Swapping side chains on a minibinder for a DUF3861 protein

The target is a DUF3861 domain-containing protein from Pseudomonadota.

Target sequence: MTGHLYKVTVEPLEDRKGNPVEAAPLCFEARCHDDLFAVVDKLQEKMPLSEADTQAFAVGLKLFSEVMMKNRDNPLFKSFKPAFTEFMMALKKG

Starting binder: NEEEEEEEDAYEIAVLIFAWYFILQPDGEEPSKEAALKVVNNYKDYFEDNEEEFELVVDAFWKLLKEEEEEQ

Structure prediction before any mutation:
Amino acid sequence: MTGHLYKVTVEPLEDRKGNPVEAAPLCFEARCHDDLFAVVDKLQEKMPLSEADTQAFAVGLKLFSEVMMKNRDNPLFKSFKPAFTEFMMALKKG
Amino acid sequence: NEEEEEEEDAYEIAVLIFAWYFILQPDGEEPSKEAALKVVNNYKDYFEDNEEEFELVVDAFWKLLKEEEEEQ
Repeated sequence: MTGHLYKVTVEPLEDRKGNPVEAAPLCFEARCHDDLFAVVDKLQEKMPLSEADTQAFAVGLKLFSEVMMKNRDNPLFKSFKPAFTEFMMALKKG
Repeated sequence: NEEEEEEEDAYEIAVLIFAWYFILQPDGEEPSKEAALKVVNNYKDYFEDNEEEFELVVDAFWKLLKEEEEEQ
């Protein structure tokens, strides 16, 4: 199997009220069939989004896509796949 | 029936791979069935030992490549 292996770290900074949060970060590995950095760069070119929004969108989208495709028999993912397919085709055209 | 369902699933998978391919890849390589096989093969672990599904996806991806070329 080939792919780009990443360590993803989510470090909490503030709660919903704006108070600082001291908690251990969430860390996990994610393998992507595409270069995640290239995904960010290309979507920044396509989308009229801020840099921060593009990064969140691109990373979230690619990681979600990878999880869904590795778990295609999951009923929730199976039911969502047609809508996701339509979204991705629209994104490609845009 | 099961054959129609398998073909629709393969098409949806091909569309997803195709969308990522077009977002990420330049327009340098000429479309061909060999090119389709090469691209889909990068995602081969999605299919595990299901060679029939893999072949259906390659065929669907090839059709998408041809349709895209005709639109340009």

All the structures and binding outcomes here came from computation, and none was measured.

Step 1. Three swaps went into the binder's first helix together: L16A, F22Y and L24Y. L16 had rested on target F84, T85 and M88, F22 on K92, and L24 on D34, A38 and V39. The variant scored far below the starting design, which stayed the current lead. A16 touched only target M69, while Y22 still lay against K92. Y24 kept the leucine's partners, hydrogen-bonded to D34 and reached K42, and binder I23 lost touch with K92. Stripping a leucine from a hydrophobic patch and crowding position 24 were both plausible costs, but this step could not separate them.

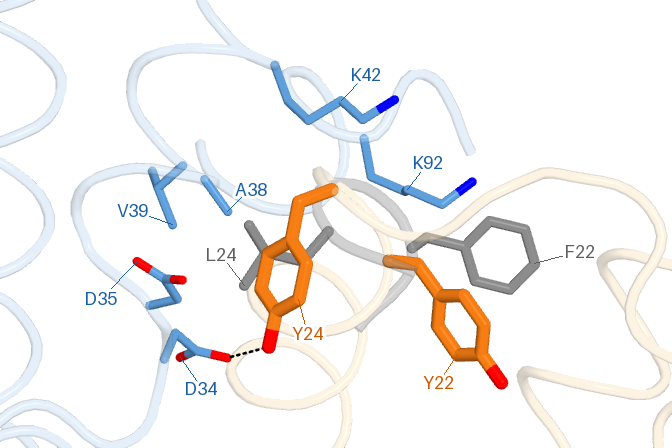
L24Y and F22Y with target D34, A38, V39, K42 and K92, showing old side chains in gray, new ones in orange and the target's residues in blue. Each close-up shows one of several predicted models, with close polar atoms joined by dashes; the description keeps to bonds found in a majority of the models.

Step 2. I13Q, Y46W and E53D were combined. Binder I13 had touched target M69 and R72, and E53 had formed a salt bridge with R72. Y46 had hydrogen-bonded to target H33 and E66, lain against H33, M69 and K70, and made a backbone hydrogen bond with R72. The predicted effect was negative. Q13 kept the same neighbors, but W46 retained only its packing against H33 and M69, and the shorter D53 hardly reached R72. Binder D9 picked up a salt bridge to R72, and E12 met target T85. The lost polar contacts at 46 and 53 probably outweighed these gains, though no single swap could be blamed.

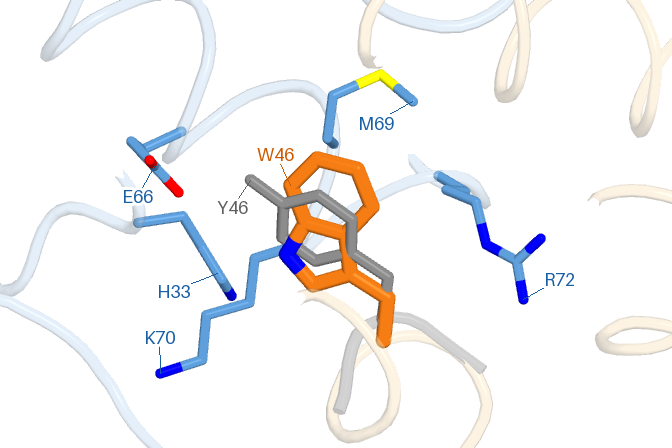
Y46W beside target H33, E66, M69, K70 and R72.

Step 3. L24M replaced the binder leucine that sat against target D34, A38 and V39. It scored about level with the current lead and was not kept. Methionine held on to A38 and V39 but not D34, and binder E12 gained contact with target T85. A flexible aliphatic chain apparently covered this small hydrophobic patch as well as leucine did.

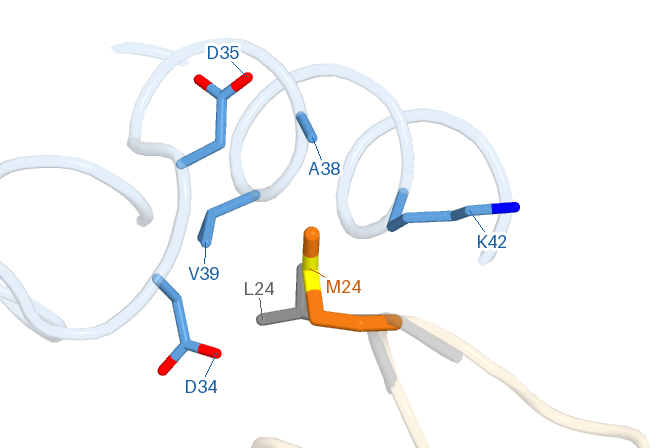
L24M with target D34, D35, A38, V39 and K42.

Step 4. In the binder's second helix, D45S changed an aspartate that touched target M1 and hydrogen-bonded to H33. The predicted effect was neutral, so the aspartate stayed. Serine preserved the bond to H33 and gave up M1, suggesting that neither the negative charge nor the contact with the target's N-terminus mattered much.

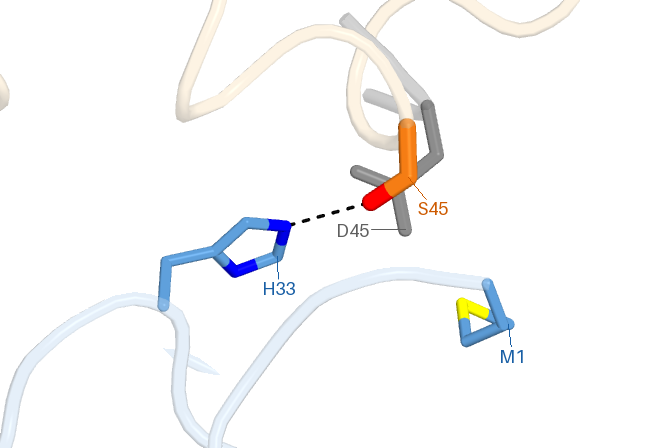
D45S next to target M1 and H33.

Step 5. L24F put an aromatic ring where the binder's leucine met target D34, A38 and V39. This variant scored far below the current lead. Phenylalanine kept those neighbors and added K42, while binder L16 gained target K81, so the contacts alone did not explain the drop. Since methionine had been tolerated, the likely trouble was a broad, rigid ring in a space better shaped for an aliphatic chain.

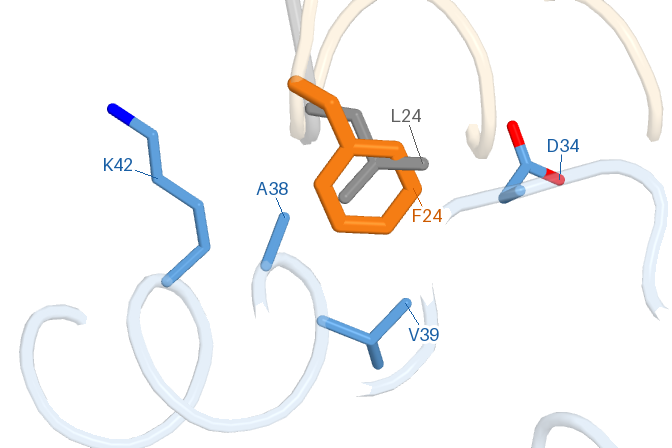
L24F against target D34, A38, V39 and K42.

Step 6. Binder I23, which lay against target L91 and K92, was changed by I23Y. The predicted effect was strongly negative. Tyrosine reached further, adding target K42, L43 and K46 and hydrogen-bonding to the backbone of L91 and K92. Meanwhile binder W20 lost both its packing and its hydrogen bond with target S65, and picked up D34. The larger residue seemed to win its own contacts by unseating the tryptophan one turn away.

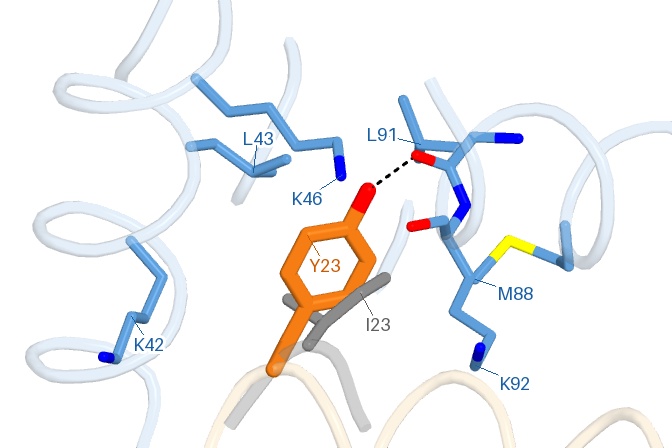
I23Y among target K42, L43, K46, M88, L91 and K92.

Step 7. D45T again altered the binder aspartate that touched target M1 and hydrogen-bonded to H33. It scored neither clearly above nor clearly below the current lead, which was retained. Like serine, threonine kept the H33 bond and let go of M1, although neighboring binder Y46 lost its own hydrogen bond to H33. A small polar group appeared to be enough at 45.

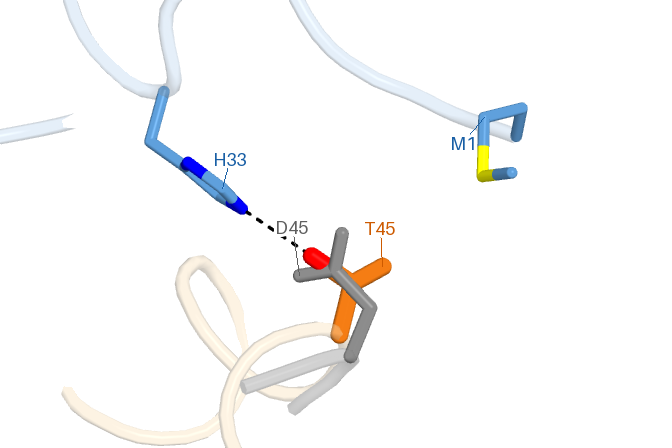
D45T near target M1 and H33.

Step 8. On the binder's third helix, E68L replaced a glutamate that formed a salt bridge with target K92. The result scored far below the current lead. Leucine only grazed K92, and no other contact changed. The ion pair was therefore probably important: a hydrocarbon side chain could offer nothing to the lysine's charged tip.

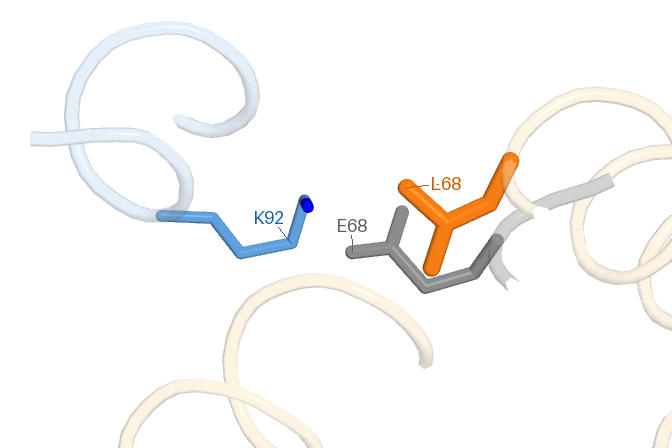
L68 and the glutamate it replaced in E68L, with target K92.

Step 9. I13D, V15A and Y43H were made together. Binder I13 had touched target M69 and R72, V15 had touched T85 and M89, and Y43 had lain against H33 and D34, hydrogen-bonding to the latter. The predicted effect was positive, and all three swaps passed into the current lead. D13 stayed against M69 and formed salt bridges with R72 and K81, while binder D9 and E12 lost their bridges to K81. A15 kept only M89, and H43 only H33. Elsewhere, binder E12 and Q25 gained backbone hydrogen bonds with target T85 and K42 respectively, A19 met M89, and L16 left T85. A carboxylate between two basic residues was an attractive explanation, but none of these swaps was tested alone.

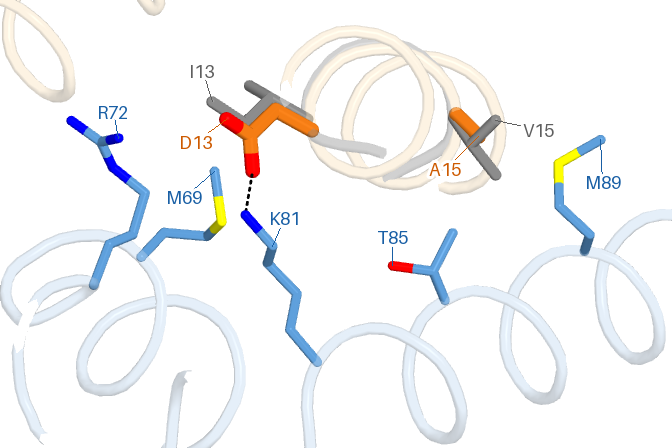
I13D and V15A with target M69, R72, K81, T85 and M89.

Step 10. L16I changed the branching of a binder residue that by now touched target M69 and F84. It scored above the current lead and took its place. Isoleucine kept both partners and added K81 and T85. Binder E12 traded its backbone hydrogen bond with T85 for packing, and A19 lost M89. Leucine and isoleucine are the same size, so the gain probably came from shape, with the branch nearer the backbone fitting this part of the target more closely.

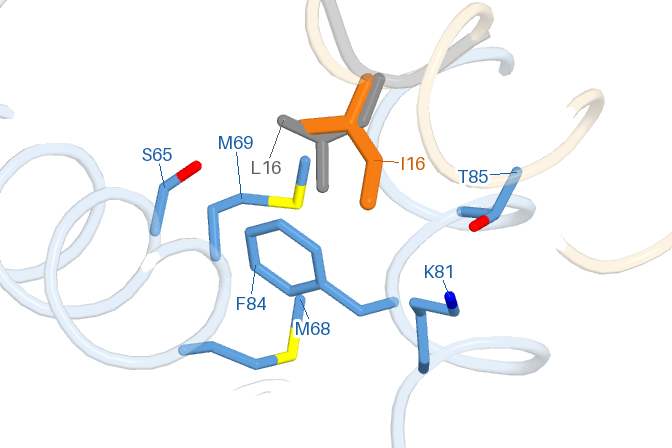
L16I among target S65, M68, M69, K81, F84 and T85.

Step 11. E6K reversed a charge near the binder's N-terminus, at a residue with no persistent target contact. The predicted effect was negligible, and the swap was dropped. Lysine found no partner either, as expected for a position outside the interface. Binder I17 gained target M69 and Y46 lost its backbone hydrogen bond with R72, with no evident net consequence.

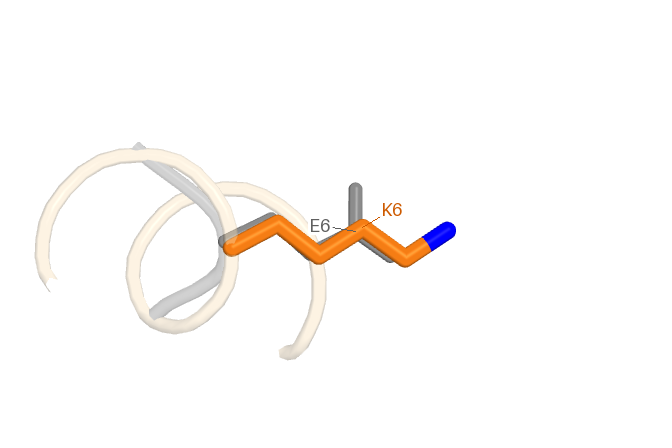
E6K, with no target residue near enough to be drawn.

Step 12. I16M replaced the binder isoleucine lying against target M69, K81, F84 and T85. The variant scored below the current lead. Methionine kept M69 and F84 and reached M88, but lost K81 and T85, the very contacts isoleucine had added. This supported the idea that position 16 rewarded a compact, β-branched shape over hydrophobicity alone.

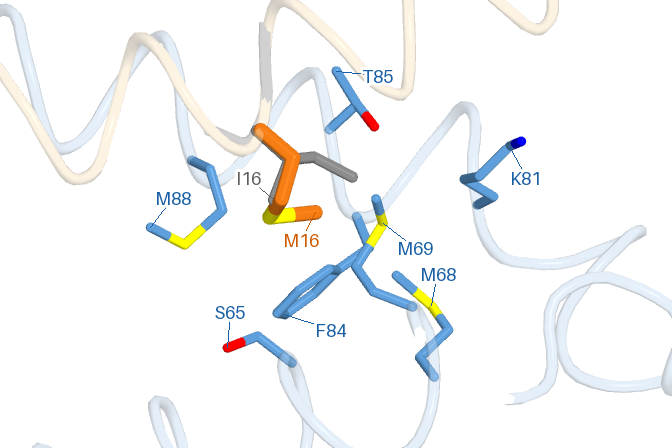
I16M with target S65, M68, M69, K81, F84, T85 and M88.

Step 13. L24Y was now made on its own, with the binder's leucine still against target D34, A38 and V39. Its predicted effect was negative. Tyrosine kept those contacts and added D35. In the adjoining binder loop, Q25 lost its backbone hydrogen bond with target K42, and D27 moved away from the like-charged target E45, a relief that evidently did not compensate. As with phenylalanine, the ring was probably too bulky, and here it also seemed to disturb the loop.

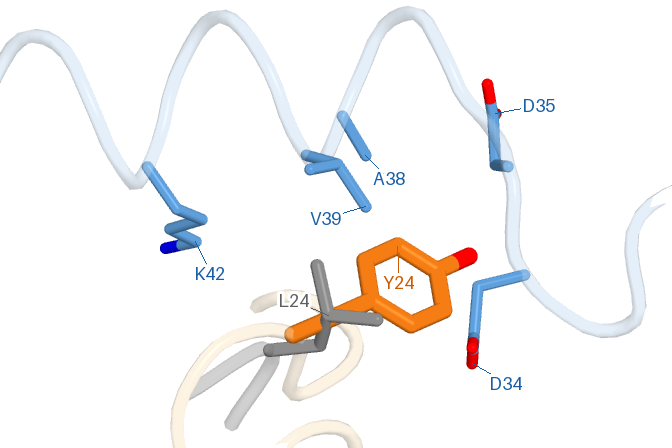
L24Y beside target D34, D35, A38, V39 and K42.

Step 14. D45L put a hydrophobic side chain in place of the binder aspartate, which now only hydrogen-bonded to target H33. It scored below the current lead. Leucine made no lasting target contact. Binder I17 gained M69 and Y46 lost its backbone bond with R72, but the same shifts had been harmless in step 11. The likelier cause was the missing hydrogen bond to H33, which serine and threonine had both preserved.

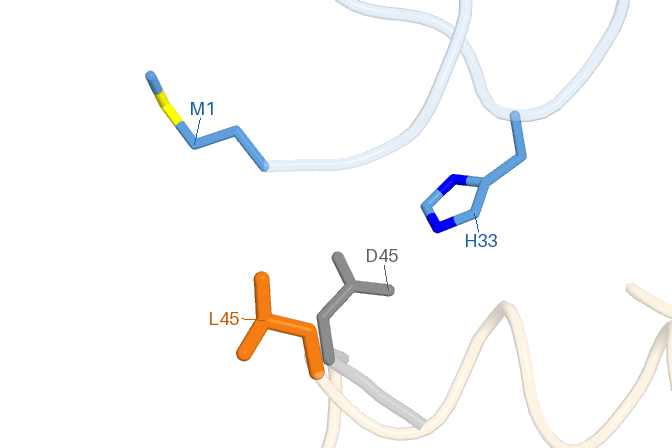
D45L with target M1 and H33.

Step 15. F22I exchanged the binder phenylalanine resting on target K92. The score was essentially unchanged, and phenylalanine remained. Isoleucine also lay against K92, and binder I17 gained target M69. The lysine's aliphatic stem seemed to need a nonpolar neighbor but not specifically a ring.

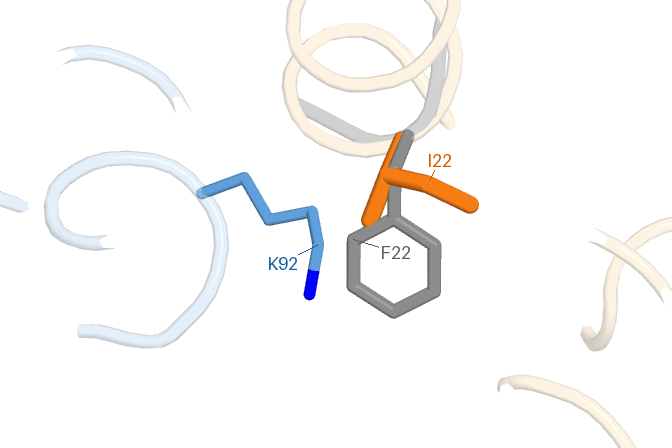
F22I against target K92.

Step 16. W20R, P26D and Y46W were introduced together. Binder W20 had nestled among target V39, L61, K62, S65 and M88, hydrogen-bonding to S65, and P26 had just brushed K42. Y46 had touched H33, M69 and K70, with hydrogen bonds to H33 and E66 and a backbone one with R72. The predicted effect was strongly negative. R20 abandoned the pocket, forming a salt bridge with target D34 while sitting near the like-charged K62. D26 had no stable partner, and binder D27 lost its salt bridge with K42. W46 lost K70 and the H33 hydrogen bond but kept the rest. Emptying the tryptophan's pocket was probably the main cost, though the other swaps may have contributed.

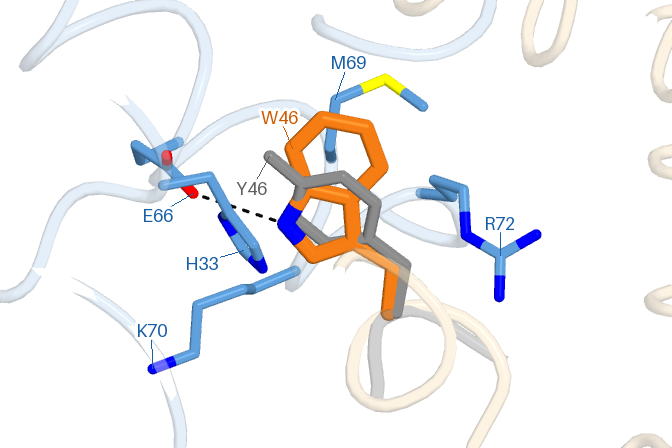
Y46W among target H33, E66, M69, K70 and R72.

The best design overall came from step 10 and carried I13D, V15A, L16I and Y43H. It scored far above the starting design, and its interface was predicted with confidence.

Final binder: NEEEEEEEDAYEDAAIIFAWYFILQPDGEEPSKEAALKVVNNHKDYFEDNEEEFELVVDAFWKLLKEEEEEQ

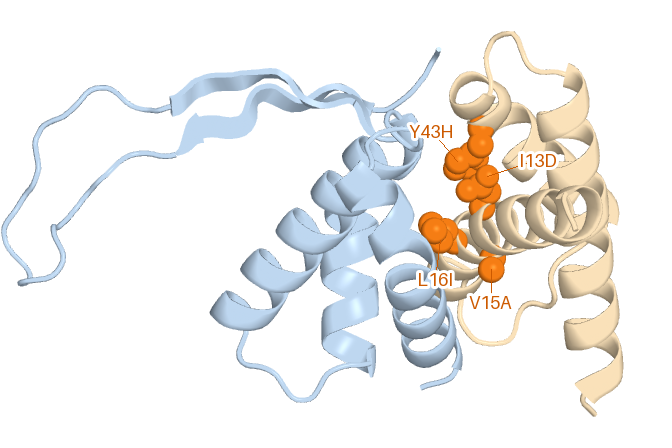
The whole final complex, with the target pale blue, the binder pale orange and side chains that differ from the start as orange spheres.

For this target, the predictions favored a closely fitted hydrophobic face on the binder's first helix. Isoleucine at 16 did better than leucine or methionine against target M69, K81, F84 and T85. Binder W20 filled the pocket around target V39, L61, S65 and M88, although it was never swapped alone. Isoleucine suited 23, leucine or methionine suited 24, and 22 accepted either phenylalanine or isoleucine.

Around that face, the predictions favored acids opposite the target's basic residues, most clearly binder E68 with K92. D13 with R72 and K81, and E53 with R72, fitted the pattern but were tested only in combination. Near target H33, binder position 45 needed a small hydrogen-bonding side chain, and Y46 appeared worth keeping, though tryptophan there was tried only alongside other swaps. The changes to avoid were aromatic rings at 23 or 24, even when they added contacts, and leucine in place of the polar residues at 45 or 68.